Design review of a nanobody against an ArnR1-like winged helix-turn-helix protein

The target is an ArnR1-like winged helix-turn-helix domain-containing protein from Candidatus Marsarchaeota group 2. Its site mixes exposed nonpolar side chains with charged ones, so a binder has to cover a greasy surface without stranding charges away from water or a partner. Every structure here, and every verdict on whether an edit strengthens, weakens or maintains binding, is computed rather than measured.

Target sequence: MERQRFDFLNLSVRGLVVLLMTKKKGYICTQDVRKLYSLHKRSKRSAGFLVNMVENGHLKRVARDRYVLTPKAELAIDLLMKRLQLLTQQEIDGKVPQMVTV

Starting nanobody: QVQLVESGGGLVQVGGSLRLSCVVSGSVSSMPLMGWYRQAPGKRREMVADIYDGGQADYAGSVKGRFTISRDNAKKTSYLQMNNVKPEDTGVYYCRLVSSRDYWGQGTQVTVSS

Numbering is sequential along each chain and follows no antibody scheme. The target offers Y27, V62, V68 and P71 for packing, among the basic K24, K25, K60 and R66 and the acidic E74. All edits are in the binder, and each mutant is made from the running best, initially the starting nanobody.

1. Y52→F + G54→D + Q56→D alters CDR2, where Y52 rests against target Y27, R66 and V68, G54 grazes target K25 and G26, and Q56 lies on target Y27. Set against the running best, the mutant is predicted to be far inferior. It has no reliable bound position, and the lost hydroxyl cannot be separated from the added acids as the cause.

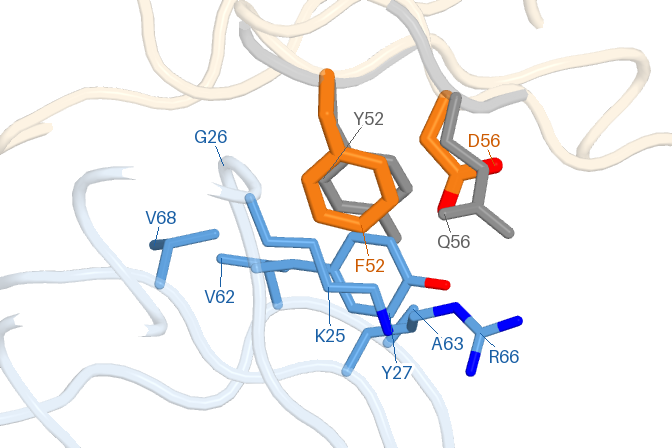
Y52→F and Q56→D are overlaid on the earlier pose near target Y27, R66 and V68, with old side chains gray, new ones orange and target residues blue. In every panel, a dashed line is a polar contact in that particular model; some don't hold up in repeat predictions, and the text doesn't count them.

2. In S29→F + Y52→H + D102→N, the ring at 52 changes along with a CDR1 serine that brushes target P71 and a CDR3 aspartate that forms a salt bridge with target K60. The result is modelled as a much looser binder than the running best, with uncertain placement. Losing the charge pair or shrinking the ring could each contribute, as could the bulk at 29.

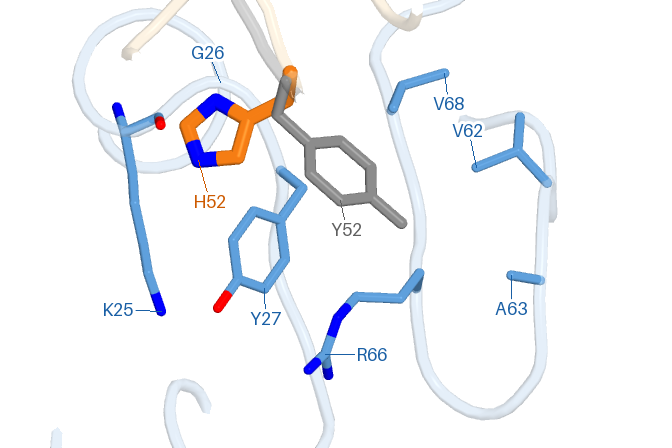
Y52→H is overlaid on the earlier pose beside target Y27, R66 and V68.

3. Y52→E changes only the tyrosine lying against target Y27, R66 and V68. The edit greatly weakens predicted affinity, and no convincing complex forms. Although glutamate could in principle pair with target R66, it probably cannot replace the broad packing face of the ring.

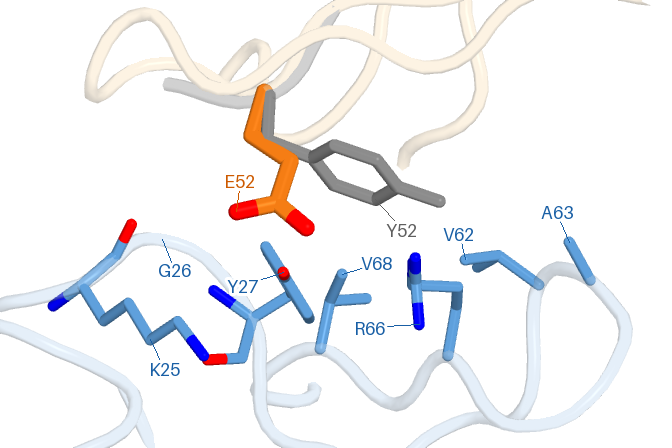
Y52→E is superimposed on the earlier pose near target Y27, R66 and V68.

4. V98→L + S100→Y + D102→T reworks CDR3, where V98 leans on target K60, S100 skims target K60 and P71, and D102 pairs with that same lysine. In the model, the combination seems to diminish affinity sharply. Its contacts are unresolved, but crowding the lysine while removing its counter-charge is a plausible cause.

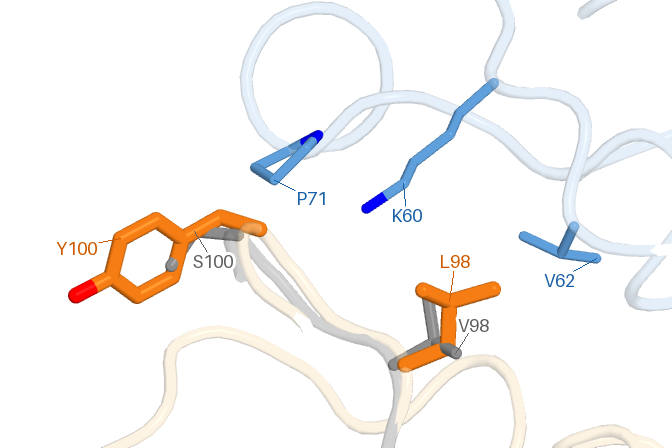
S100→Y and V98→L are overlaid on the earlier pose with target K60, V62 and P71.

5. Q56→L replaces the glutamine lying on target Y27 with a branched hydrocarbon. Compared with the running best, its computed binding is far inferior, and no dependable pose emerges. Leucine might seem a natural partner for an aromatic ring, but this spot may need a polar group or a different shape.

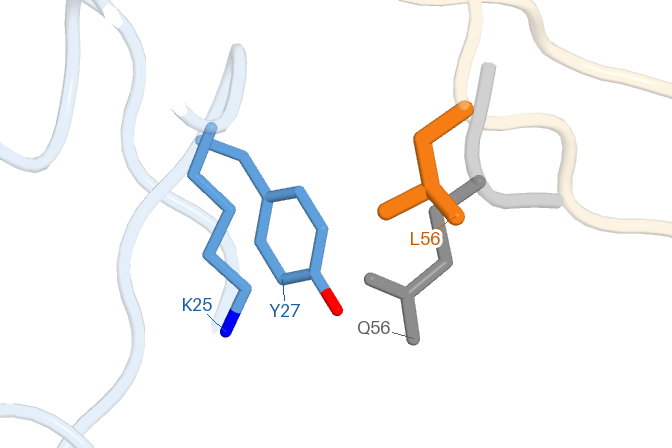
Q56→L is shown with target K25 and Y27.

6. Y52→N + R96→L + D102→Q replaces the CDR2 tyrosine, a CDR3 arginine in faint contact with target V62, and the partner of target K60. The mutant is predicted to bind far more loosely than the running best and cannot be placed with confidence. Lost ring packing and a lost salt bridge are both suspects, while the effect at 96 is unknown.

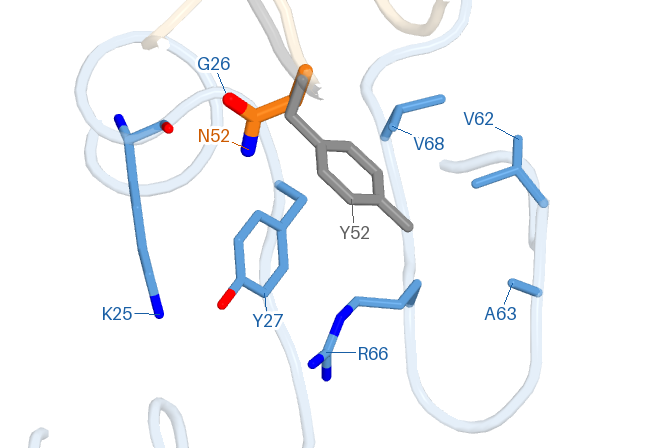
Y52→N is laid over the earlier pose beside target Y27, R66 and V68.

7. S99→V changes a CDR3 serine that only just reaches target K60 and P71. It leaves predicted affinity about as is, and the edit is not kept. Valine remains just as peripheral, which may explain the tolerance. Elsewhere, binder S30 gains packing against target E74 and the backbone of binder S100 hydrogen-bonds to target K60, without evident net benefit.

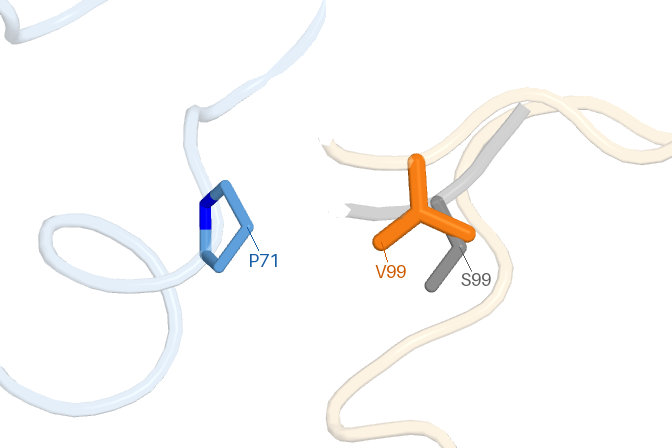
S99→V is shown beside target P71.

8. P32→I replaces the CDR1 proline seated on target V68. This seems to diminish computed affinity severely, leaving no trustworthy pose. Both residues are nonpolar, so the proline's compact shape or its restraint on the loop backbone is probably what counts.

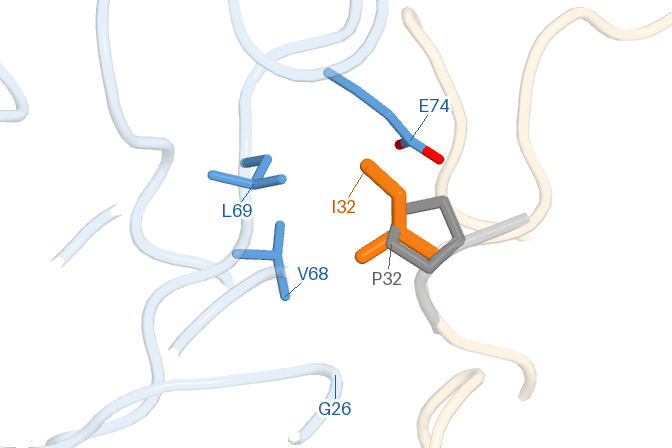
P32→I is overlaid on the earlier pose near target V68, L69 and E74.

9. Q56→S shortens the CDR2 side chain that lies against target Y27. Set against the running best, its predicted binding is superior, and the mutant becomes the new running best. Serine still packs against that tyrosine, so the contacts do not explain the gain. A short polar side chain may give up less freedom on binding than glutamine does.

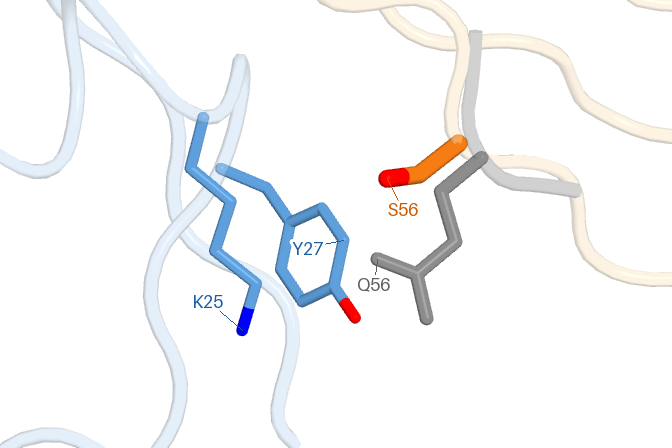
Q56→S appears with target K25 and Y27.

10. Y52→F removes just the hydroxyl from a tyrosine that now contacts target G26 as well as Y27, R66 and V68. The resulting binder is predicted to be far looser than the running best, with no settled position. An aromatic ring alone appears insufficient, although no specific hydrogen bond is identified to explain the hydroxyl's value. This edit might also account for the result of mutant 1.

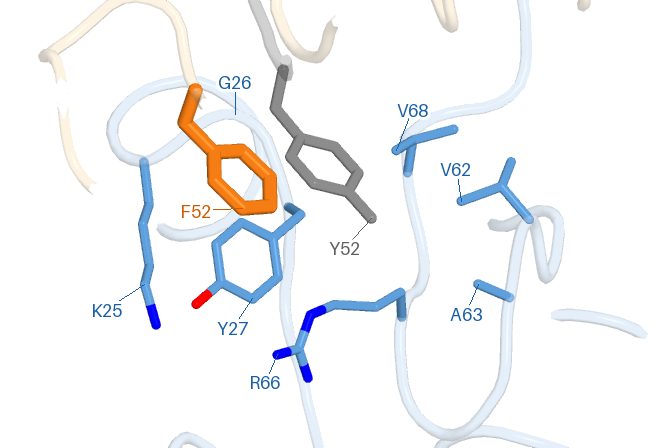
Y52→F is shown among target G26, Y27, R66 and V68.

11. S29→N puts an amide in place of the CDR1 serine that brushes target P71. It weakens predicted affinity and is dropped. Asparagine makes the same marginal contact, so the interface offers no clear reason for the loss.

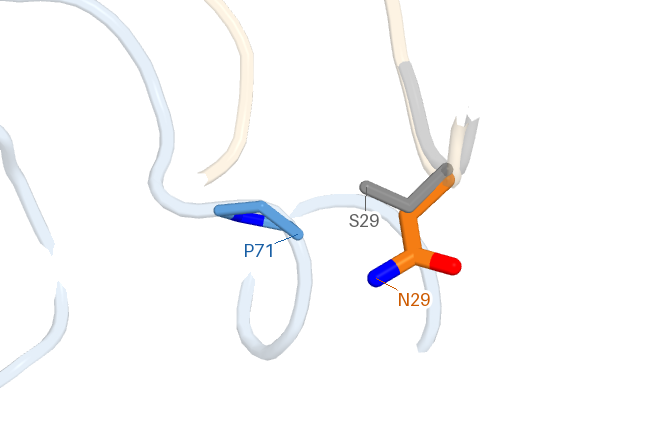
S29→N is shown next to target P71.

12. Y52→W enlarges the ring resting on target G26, Y27, R66 and V68. Modelled affinity seems to fall steeply, and the complex is poorly defined. The indole may be too broad for this surface, and like phenylalanine it lacks the tyrosine hydroxyl.

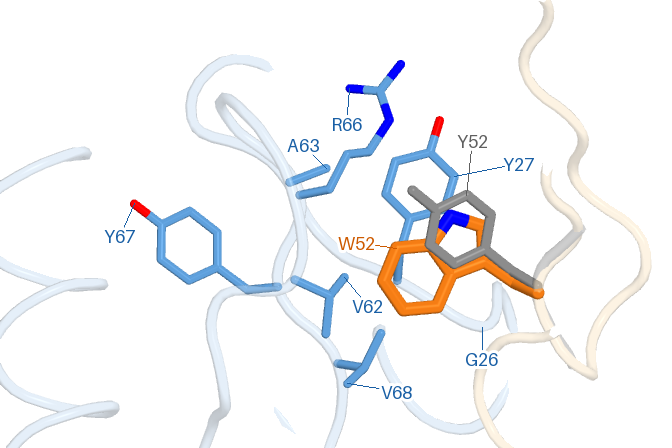
Y52→W is superimposed on the earlier pose with target Y27, R66 and V68.

13. S30→N + D53→S + S100→A touches every CDR: S30 grazes target P71, D53 sits near the like charge of target E74, and S100 skims target K60 and P71. Against the running best, computed binding is superior, and all three edits are carried forward. N30 packs against target P71 and hydrogen-bonds to target E74 and the backbone of target L69. S53 lightly contacts target G26, and A100 stays marginal. The new hydrogen bonds and the relief of charge repulsion are both likely contributors, but no edit is isolated.

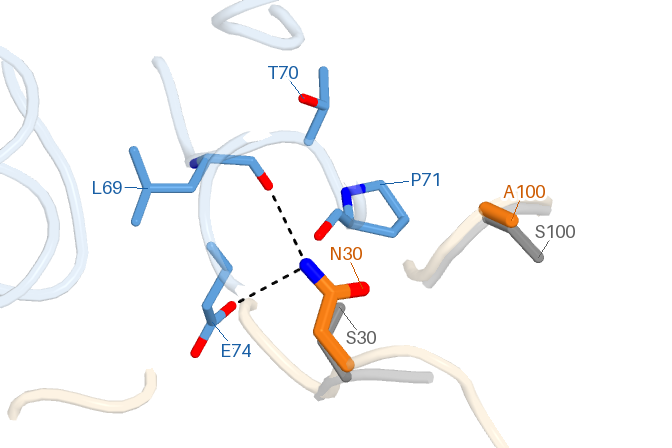
S30→N and S100→A are shown with target L69, T70, P71 and E74.

14. Y52→W is now made in the updated running best, where the tyrosine still meets target G26, Y27, R66 and V68. The mutant is again predicted to be a far looser binder, without a credible pose. The repeat suggests a local mismatch that the gains elsewhere cannot offset.

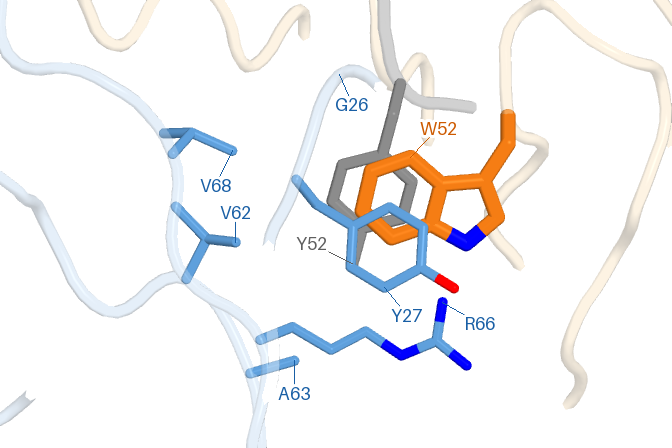
Y52→W appears among target G26, Y27, R66 and V68.

15. L33→K puts a charge on the CDR1 position that covers target V62. The edit strongly weakens expected affinity, and the new contacts cannot be assigned. Lysine probably gives up a snug nonpolar fit while bringing positive charge toward an already basic surface.

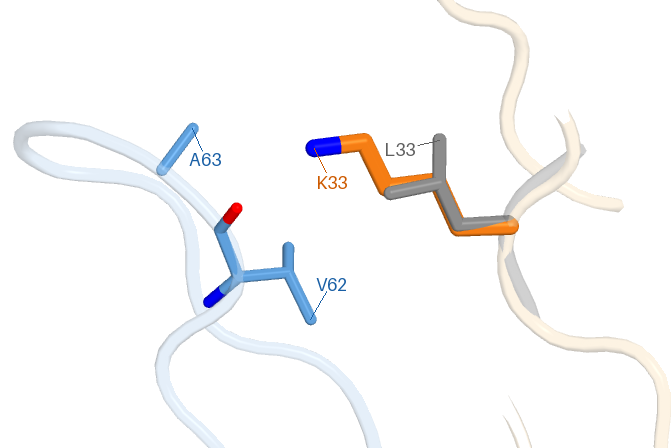
L33→K is overlaid on the earlier pose beside target V62 and A63.

16. G54→Q + S56→V + D102→W replaces a glycine grazing target K24, K25 and G26, the serine on target Y27, and the aspartate paired with target K60. Together these seem to diminish predicted affinity greatly, and no reliable arrangement is found. A less adaptable CDR2 backbone, a nonpolar residue at 56 and the missing salt bridge are all possible causes.

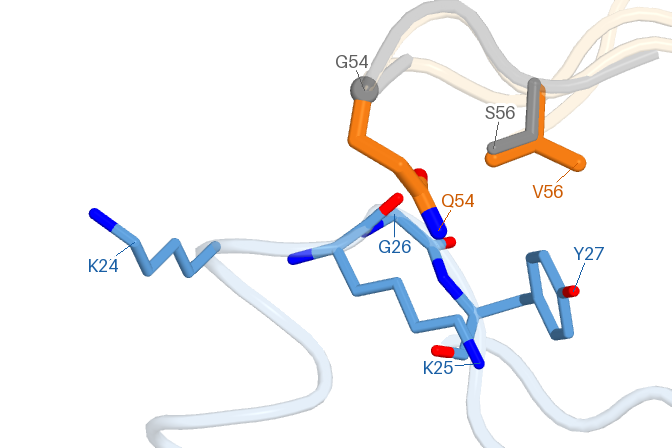
G54→Q and S56→V are laid over the earlier pose near target K24, K25, G26 and Y27.

17. S29→F + S53→F + S56→V makes three serines hydrophobic: S29 now rests on target P71, S53 brushes target G26, and S56 lies on target Y27. Beside the running best, modelled binding is far inferior and the placement is doubtful. These positions may lack room for nonpolar bulk, though the individual effects are unknown.

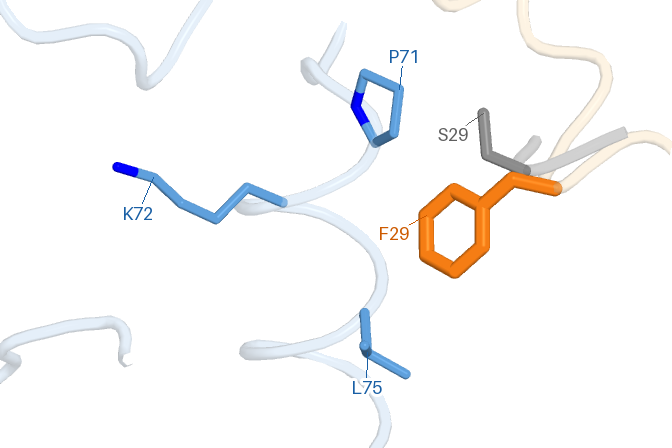
S29→F is overlaid on the earlier pose with target P71, K72 and L75.

18. S56→D places a short acid where serine meets target Y27. The mutant is predicted to be a tighter binder than the running best and takes its place. Aspartate keeps the packing and adds a hydrogen bond to target Y27, a likely source of the gain, and its charge may also suit the basic surroundings. Mutant 1 contains the same aspartate, which shows how a combination can conceal a useful residue.

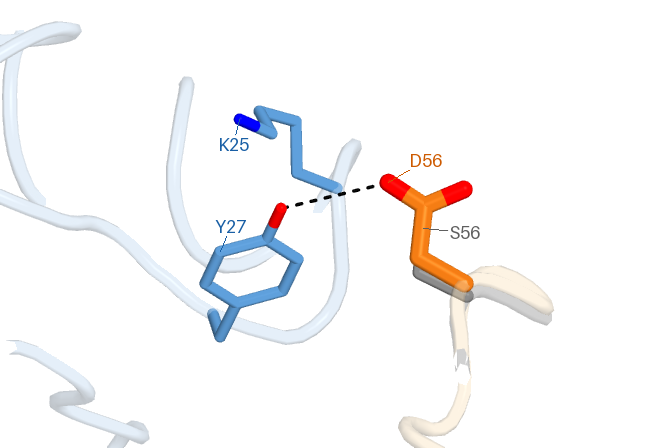
S56→D is shown beside target K25 and Y27.

19. L33→P exchanges the leucine on target V62 for a proline, directly after binder P32. It drastically weakens computed affinity, gives no dependable complex and is not kept. Proline probably lacks the reach to cover the valine and may distort the backbone.

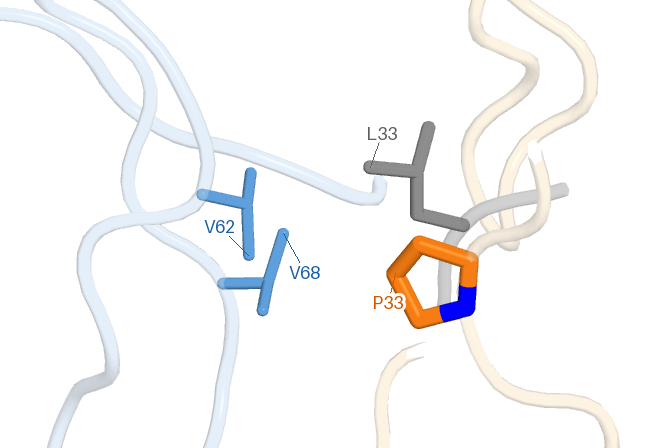
L33→P is shown with target V62 and V68.

The overall best is mutant 18, which differs from the start by S30→N + D53→S + Q56→D + S100→A. It is predicted to bind far better than the starting nanobody, and its interface is modelled with confidence.

Final sequence: QVQLVESGGGLVQVGGSLRLSCVVSGSVSNMPLMGWYRQAPGKRREMVADIYSGGDADYAGSVKGRFTISRDNAKKTSYLQMNNVKPEDTGVYYCRLVSARDYWGQGTQVTVSS

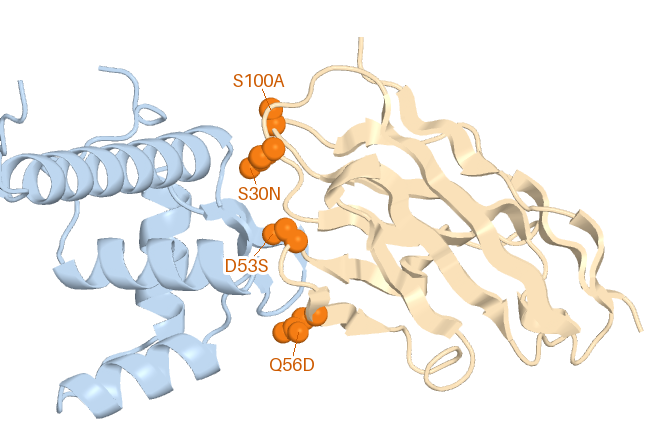
The whole final complex is shown with the target pale blue, the binder pale orange and the side chains that differ from the start as orange spheres.

The predictions favor a binder that keeps Y52 against target G26, Y27, R66 and V68, P32 on target V68, and L33 on target V62. Every replacement tried at these positions carries a large predicted cost, even phenylalanine for tyrosine. They also favor retaining acids opposite the target's bases, with binder D58 at target R66 and binder D102 at target K60, where binder V98 packs as well. That evidence is less direct, since D58 is never edited and the others change only in combinations.

Around this core, the predictions favor short polar side chains. At binder position 56, aspartate hydrogen-bonded to target Y27 does best, followed by serine. Near target L69, P71 and E74, binder N30 is favored as part of a set with an uncharged S53 and A100, while serine is preferred to asparagine at 29 and position 99 tolerates valine. The models argue against a hydrophobic residue at 56 and, more tentatively, against an acid at 53 facing target E74, bulky aromatics at the edge of the interface, and leaving target K60 without its counter-charge.